# Editing a nanobody against a bacterial thioesterase domain-containing protein

The target is a thioesterase domain-containing protein from bacteria.

Target sequence: MEGKAIVDKMYNGDAFSQWLGIERIEERAGYSKLKMRVREEMTNGFKIAHGGITYSLADSALAFASNSHGRQAVSIETSISHTKAVHIGDILIAEAIELNLTNATGIYDIKVTNQNNEVVALFKGTVYRTKKEWTN

Starting nanobody, numbered sequentially rather than by an antibody scheme: QVQLVESGGGMVQPGGSLRLSCAASGFDDHLYRDSWVRRAPGKGPEWVSVIGSATGLAHYADSVEGRFTISRDNAKNTLYLQMNSLKPEDTALYYCARVEYHPSGSSQYWGQGTQVTVSS

Co-folded model of the target and the binder:
């Protein structure tokens, strides 16, 4: 099963990523680029996006990049650094690249930028690669 | 025109240190991973270390972990490899390599290499 077909299957069954309004720009084995608009209900009383919103976008990028090889993969360790505030109406781009891949694990580097190409978050993640494959 | 140029190689005694540099020029503002790869006499290429452009997350081969440190100076667009506690087994031609990530695919680039010789 090709990477785009895998991500199609993942996204179509992923109510949370759909609720976030994630738009898929590109995916292939070990790579994912996603876009998301920040809505008012994603923000706190100061009109700043909850950190979990930015984390969730990056986490979806991790999932799509890592699963696009054909084996089912699950995150086992993640961390995020928030480097700039995110506001209502911001357009976020998350781009995940693969640093290392072994039989059992994958390591990913993700950058999240806003509509002005400013970095708003930096995310790293480790996934465990299960023995299960994605099937039709 | 993209270019990677290594420097800082030389002769050093066992237990010594060297710092390799890799100057990058002509690259666009894409995400990438930078790596050090070495080729010892009579052997094929051996991956040494990698660093990601987004977080600066680094990973090392078992044979060098704890002795080598990969880093980047973004202002100078330069990749470094600090090599401490050098051993004769570290003798090799050291290359820097970059994989750039584009939505349509990935491109790999190599430098010319810099020689490191560890001997008495």
């Amino acid at each position: 099963m090709e990477g785009k077909a895998i991500v199609d299957k993942m996204y179509n069954g992923d109510a949370f990523s759909q609720w976030l309004g994630i738009e898929r720009i590109e995916e292939r084995a070990g790579y994912s680029k996603l876009k998301m608009r920040v809505r008012e209900e994603m923000t706190n009383g100061f009109k700043i996006a909850h950190g979990g919103i930015t984390y969730s976008l990056a986490d979806s990028a991790l999932a799509f990049a890592s699963n696009s090889h054909g084996r089912q993969a699950v995150s086992i360790e993640t961390s995020i650094s928030h480097t700039k505030a995110v506001h209502i109406g911001d357009i976020l781009i998350a781009e995940a690249i693969e640093l290392n891949l072994t039989n059992a694990t994958g390591i990913y580097d993700i950058k999240v930028t806003n509509q002005n190409n400013e970095v708003v978050a930096l995310f790293k993640g480790t996934v465990y690669r299960t023995k299960k494959e994605w099937t039709n | 025109q993209v270019q990677l140029v290594e420097s800082g190689g030389g002769m050093v005694q066992p237990g010594g240190s060297l710092r390799l540099s890799c100057a990058a020029s002509g690259f666009d503002d894409h995400l990438y991973r930078d790596s050090w790869v070495r080729r010892a006499p009579g052997k094929g290429p051996e991956w040494v270390s990698v660093i990601g452009s987004a977080t600066g997350l680094a990973h090392y081969a078992d044979s060098v972990e704890g002795r080598f440190t990969i880093s980047r100076d973004n202002a100078k667009n330069t990749l470094y490899l600090q090599m401490n506690s050098l051993k004769p087994e570290d003798t090799a031609l050291y290359y820097c390599a970059r994989v750039e990530y584009h939505p349509s695919g990935s491109s790999q680039y190599w430098g010319q290499g810099t020689q490191v010789t560890v001997s008495s």

Every structure and outcome here is computed, so a gain or loss reflects a predicted interface score and not a measured affinity.

1. L57M in CDR2 and G105S in CDR3 together give a predicted gain over the starting design. Met57, like the leucine before it, lies against the target's Leu99, Ile107 and Lys124, a largely nonpolar strand surface that suits a flexible, greasy side chain. Ser105 keeps glycine's backbone hydrogen bond to target Arg28, and the binder's Ser104 gains a backbone bond to target Glu26. That added bond may help, but neither edit can be credited alone. Both are carried forward into the parent, meaning the best design so far.

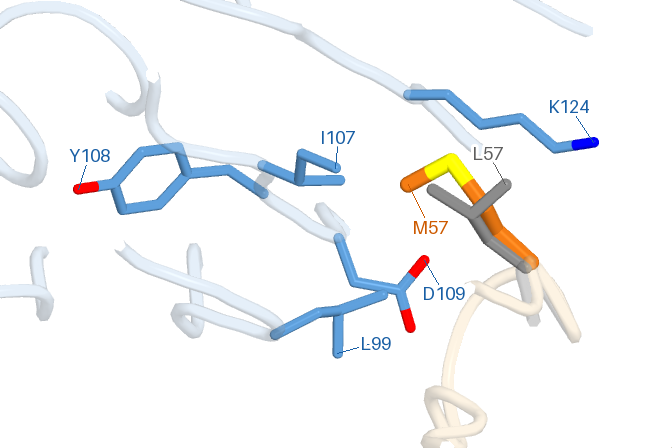
L57M, with the old side chain in gray, the new one in orange, and target residues including Leu99, Ile107 and Lys124 in blue. Throughout, dashed lines are the polar contacts of just the one model drawn; some don't hold up in repeat predictions, and the text doesn't count them.

2. Y32D in CDR1 and S53V in CDR2 bring a large predicted loss. In the parent, Tyr32 only grazes target Ile97, while Ser53 bonds through its backbone to target Asp109. The variant cannot be placed on the target with confidence. Losing the aromatic ring may unsettle CDR1, or the branched valine may crowd CDR2.

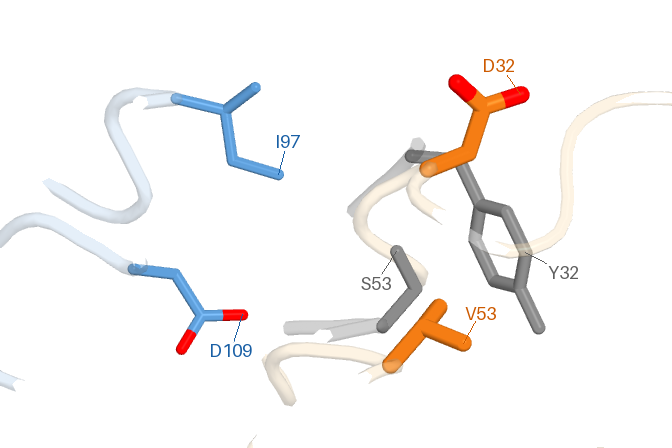
Y32D and S53V laid onto the parent's pose, with target Ile97 and Asp109.

3. With R33Y in CDR1, the design is far inferior by the score. Arg33 hydrogen-bonds to the backbone of target Glu98 and rests against target Leu99, whereas the tyrosine variant has no reliable pose. A rigid ring probably cannot copy the way arginine reaches along a nonpolar side chain to donate a bond to a strand.

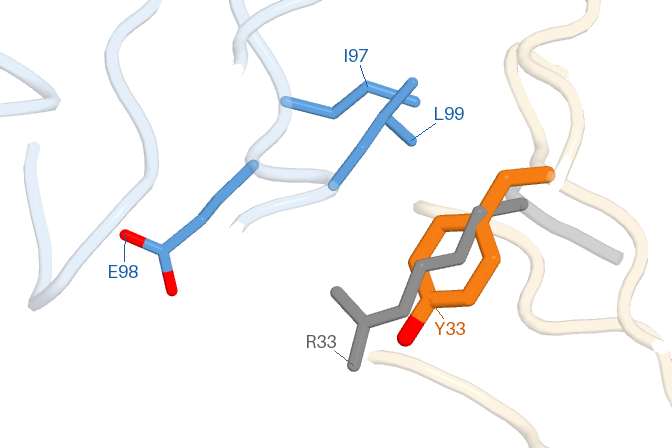
R33Y beside target Ile97, Glu98 and Leu99.

4. G56R in CDR2 and S106Y in CDR3 produce a large predicted loss. The parent's Gly56 sits at the fringe of target Asp109, and its Ser106 hydrogen-bonds to target Arg28. An arginine near an aspartate could in principle form a salt bridge, but no convincing complex emerges. Both edits add considerable bulk, and either could be too much for its site.

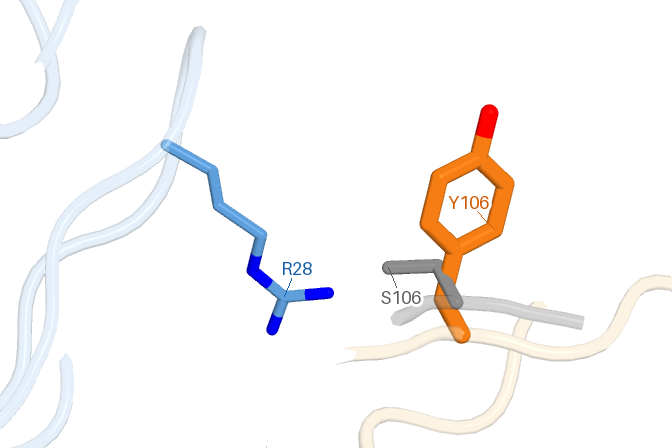
S106Y next to target Arg28.

5. The CDR1 pair D29E and Y32S is far inferior to the parent by the score. Binder Asp29 and Tyr32 make only glancing contact with target Asn117 and Ile97, respectively, yet the variant's placement is uncertain. Such light contacts do not explain the result. Tyr32 may support the loop's shape, although neither this trial nor trial 2 isolates it.

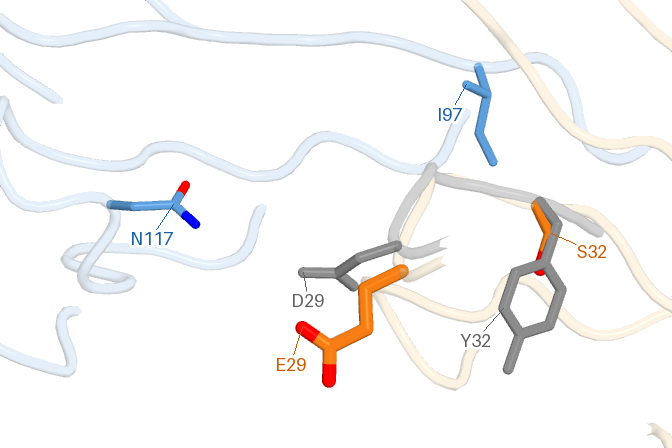
D29E and Y32S overlaid on the parent's pose, with target Ile97 and Asn117.

6. S53H in CDR2 leads to a large predicted loss. The parent's Ser53 bonds to target Asp109 through its backbone, which histidine could also offer, but the variant finds no dependable pose. A backbone bond still needs a side chain that fits, and the imidazole ring may be too large to let the loop sit close.

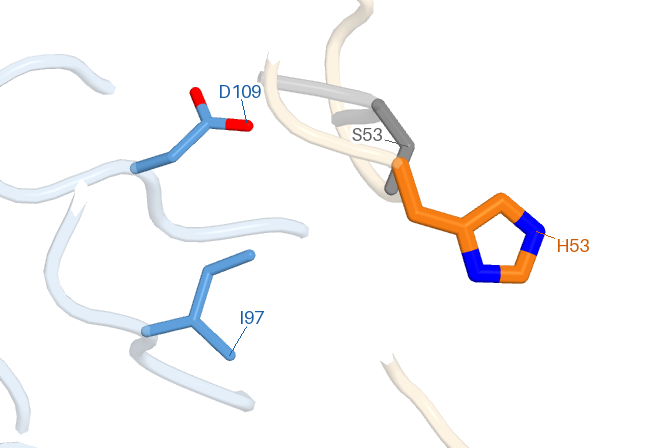
S53H near target Ile97 and Asp109.

7. L31H in CDR1 yields a large predicted gain. Leucine packs against target Glu95, Ile97 and Lys111, but its side chain cannot form hydrogen bonds. Histidine keeps that packing, extends it to target Asp109 and Ile110, and hydrogen-bonds to both Glu95 and Asp109. With two ring nitrogens, it seems well matched to a site between two acids. This apparently outweighs what disappears elsewhere: binder Ala54's packing on target Asp109, and binder Tyr101's bond to the backbone of target Glu98. His31 joins Met57 and Ser105 in the parent.

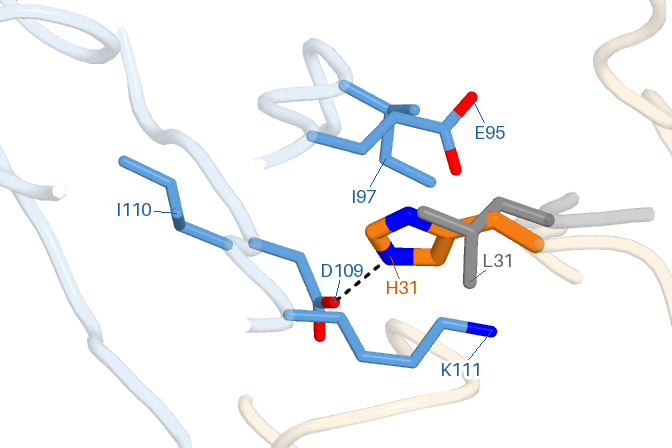
L31H among target Glu95, Ile97, Asp109, Ile110 and Lys111.

8. R33E in CDR1 is far inferior by the score. The parent's arginine bonds to the backbone of target Glu98 and leans on target Leu99, while the glutamate variant gives no trustworthy arrangement. Glutamate is shorter, cannot act as the same hydrogen-bond donor, and brings negative charge toward an acidic stretch of the target. Together with R33Y, this suggests that arginine's reach and donor groups matter.

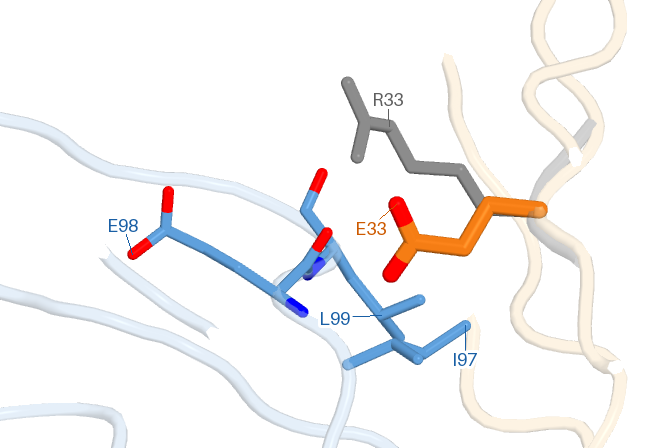
R33E placed on the parent's pose, with target Ile97, Glu98 and Leu99.

9. H31T in CDR1 causes a large predicted loss. His31 bridges target Glu95 and Asp109 while packing on the residues around them, and with threonine the complex is no longer modelled with confidence. Threonine is polar too, but its short side chain and single hydroxyl probably cannot span the two acids.

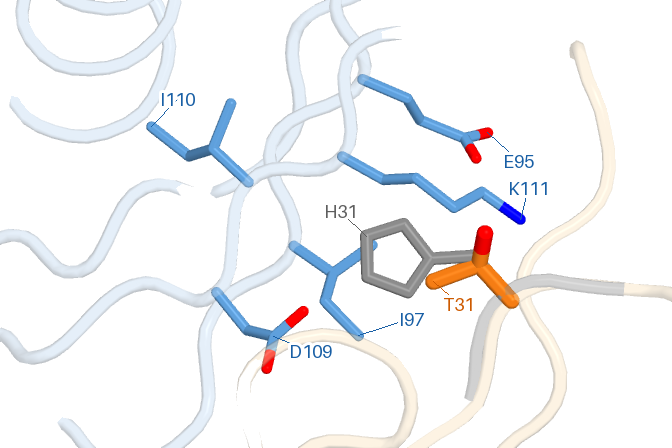
H31T superimposed on the parent's pose, with target Glu95, Ile97, Asp109 and Lys111.

10. Combining A54G in CDR2 with P103I in CDR3 leaves the design far inferior by the score. Ala54 makes a backbone bond to target Asp109 and packs against target Lys111, while Pro103 just brushes target Glu26 and Arg28. The variant has no well-defined pose. Adding a glycine and removing a proline both tend to loosen loops, so either edit could be responsible.

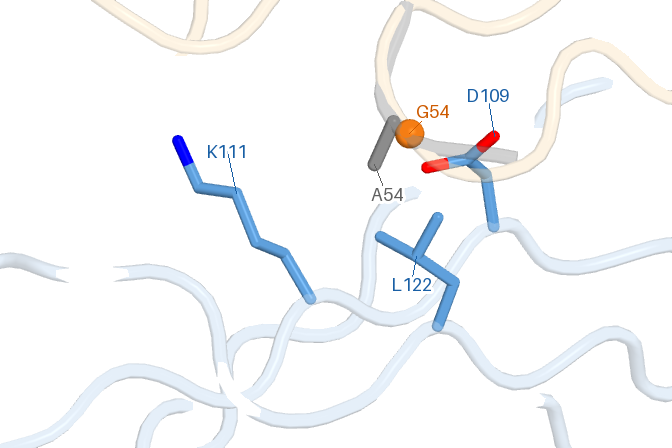
A54G on the parent's pose, beside target Asp109, Lys111 and Leu122.

11. H102Y and S106D, both in CDR3, amount to a large predicted loss. Tyr102 preserves histidine's backbone bond to target Arg28. Asp106, despite its complementary charge, hardly reaches that arginine, and serine's hydrogen bond to it is gone. Over in CDR2, Ala54 also loses its backbone bond to target Asp109. The missing bonds plausibly account for the drop, though the two edits cannot be separated.

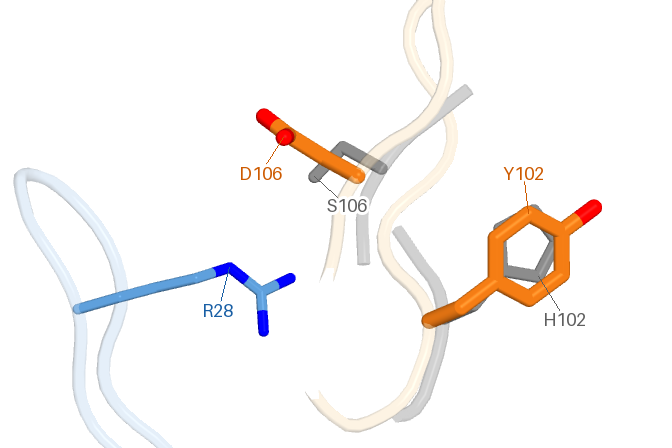
H102Y and S106D with target Arg28.

12. T55K in CDR2, paired with P103S in CDR3, is far inferior by the score. Thr55 bonds to target Asp109 through both backbone and side chain, and nestles against it and target Leu122, Phe123 and Lys124. Binder Pro103 has only marginal contacts. No credible pose is found for the variant. A long lysine seems a poor substitute in threonine's close-fitting site, but losing the proline may also contribute.

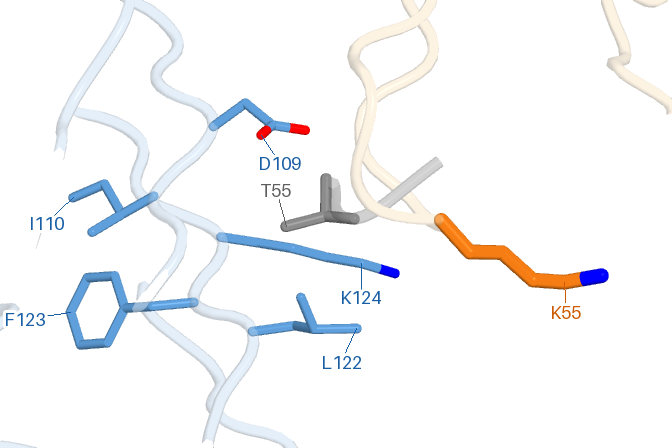
T55K laid onto the parent's pose, with target Asp109, Leu122, Phe123 and Lys124.

13. A54R in CDR2 results in a large predicted loss. The parent's alanine sets its methyl group against target Lys111 and bonds through its backbone to target Asp109. With arginine, the binder's position becomes uncertain. The much longer side chain may crowd this spot, and its positive charge would lie near that lysine.

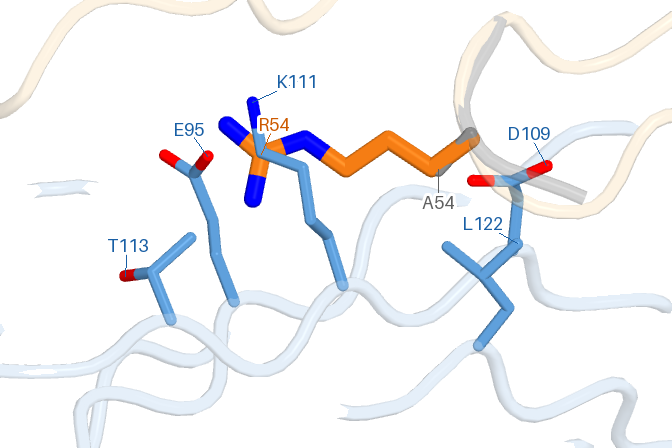
A54R overlaid on the parent's pose, with target Glu95, Asp109, Lys111 and Leu122.

14. T55G in CDR2 and S106D in CDR3 make a variant that is far inferior by the score. It cannot be positioned reliably. Glycine has neither the hydroxyl that Thr55 offers target Asp109 nor a side chain to pack with, and aspartate replaces the serine that bonds to target Arg28. S106D also appears in trial 11, again with a partner, so its own cost is unknown.

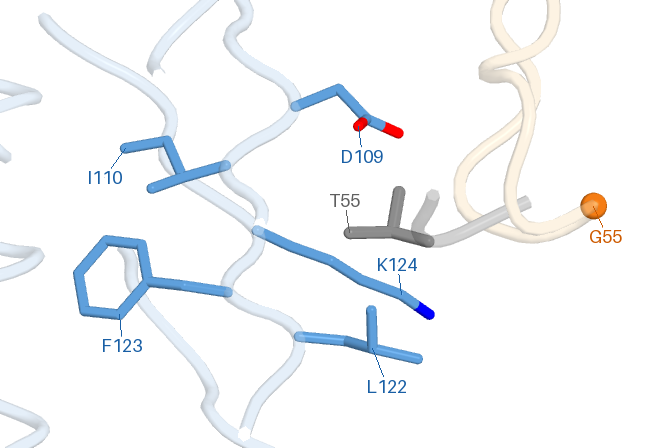
T55G on the parent's pose, among target Asp109, Leu122, Phe123 and Lys124.

15. For H31W in CDR1, the outcome is a large predicted loss. Histidine's bonds to target Glu95 and Asp109 give way to a model with no settled interface. Tryptophan is also aromatic, but it is much larger and has only one ring nitrogen. Alongside leucine and threonine, it suggests that this site needs both moderate size and the ability to reach both acids.

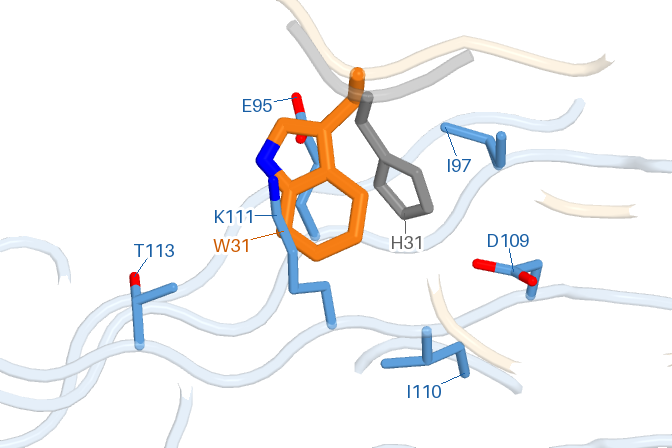
H31W superimposed on the parent's pose, with target Glu95, Ile97, Asp109 and Lys111.

16. Y101R in CDR3 is far inferior to the parent by the score. The binder's Tyr101 lies against the target's Tyr31 and Ile97, and the arginine variant lacks a convincing pose. That aromatic and aliphatic patch probably suits a broad ring better than a flexible, charged side chain.

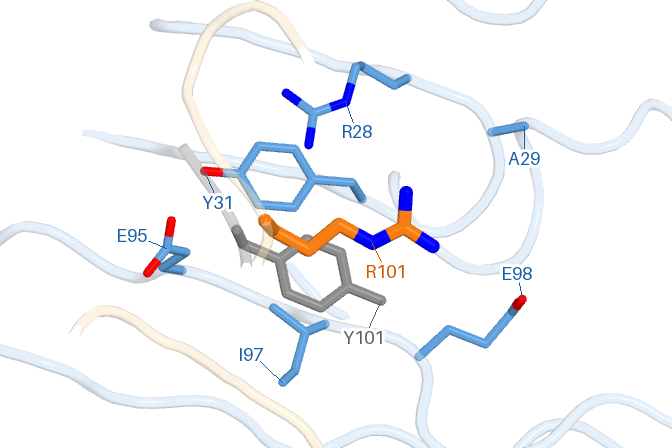
Y101R placed on the parent's pose, with target residues including Tyr31, Ile97 and Glu98.

17. I51L in CDR2 and P103H in CDR3 give a large predicted loss. Leu51, like isoleucine, only skims target Leu99. His103 turns proline's faint contact with target Glu26 into a hydrogen bond, while binder His31 stops packing on target Asp109. These modest changes do not readily explain so large a drop, but they show that an added hydrogen bond need not improve a design.

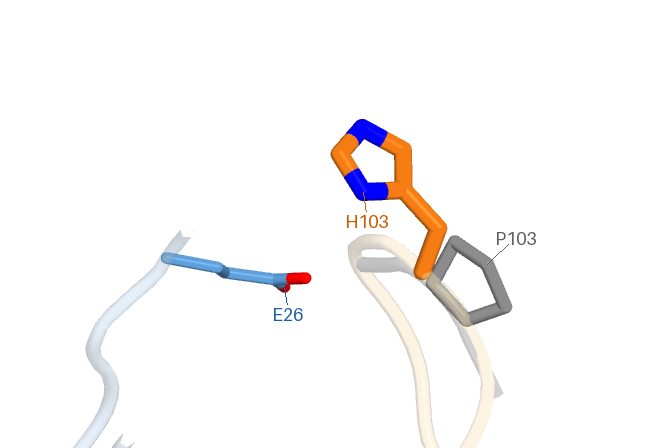
P103H beside target Glu26.

18. A54I in CDR2 is far inferior by the score. Ile54 keeps alanine's backbone bond to target Asp109 and its packing on target Lys111, and also reaches target Leu122. Binder His31 even gains a bond to the backbone of Asp109. The contacts do not account for the loss, although, with A54R, it suggests that extra bulk is poorly tolerated here.

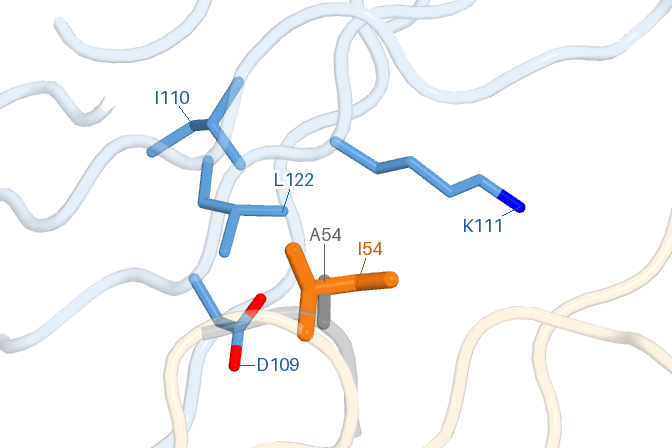
A54I with target Asp109, Ile110, Lys111 and Leu122.

The best design overall is the one from trial 7, carrying L31H, L57M and G105S. It is far superior to the start by the score, and its interface is predicted with confidence.

Final sequence: QVQLVESGGGMVQPGGSLRLSCAASGFDDHHYRDSWVRRAPGKGPEWVSVIGSATGMAHYADSVEGRFTISRDNAKNTLYLQMNSLKPEDTALYYCARVEYHPSSSSQYWGQGTQVTVSS

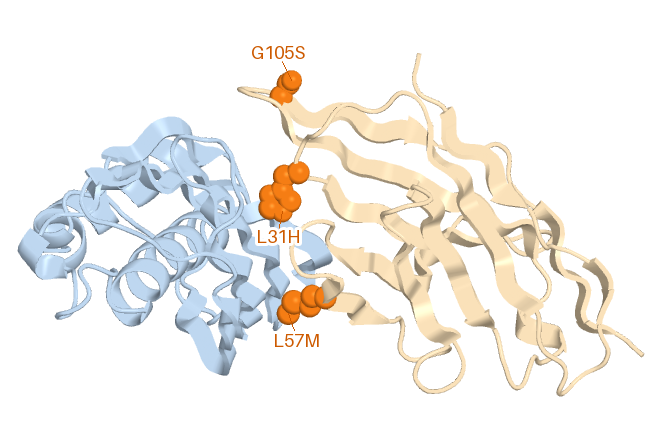
The whole final complex, with the target in pale blue, the binder in pale orange and the side chains that differ from the start as orange spheres.

The predictions favor a binder that covers the target's nonpolar strand surface while hydrogen-bonding to the charged residues around it. In CDR1, the clearest preference is histidine at position 31, which bridges target Glu95 and Asp109 and outranks leucine, threonine and tryptophan. At position 33, arginine is favored, apparently for its reach to the backbone of target Glu98.

In CDR2, the favored design has a small Ala54 and a compact, hydroxyl-bearing Thr55 holding target Asp109. Its Val50, Met57 and His59 supply packing across the patch around target Leu99 and Ile107. In CDR3, aromatic Tyr101 covers target Tyr31 and Ile97, while the backbones of His102, Ser104 and Ser105 and the hydroxyl of Ser106 engage target Glu26 and Arg28 between them.

The predictions argue against bulky side chains at binder positions 53 and 54, tyrosine or glutamate at 33, and arginine at 101. Evidence at positions such as 32, 55, 103 and 106 comes only from paired edits and is less certain. Extra contacts or a nearby opposite charge are not enough on their own: the modelled interface prefers side chains whose size and hydrogen-bonding groups both fit the site.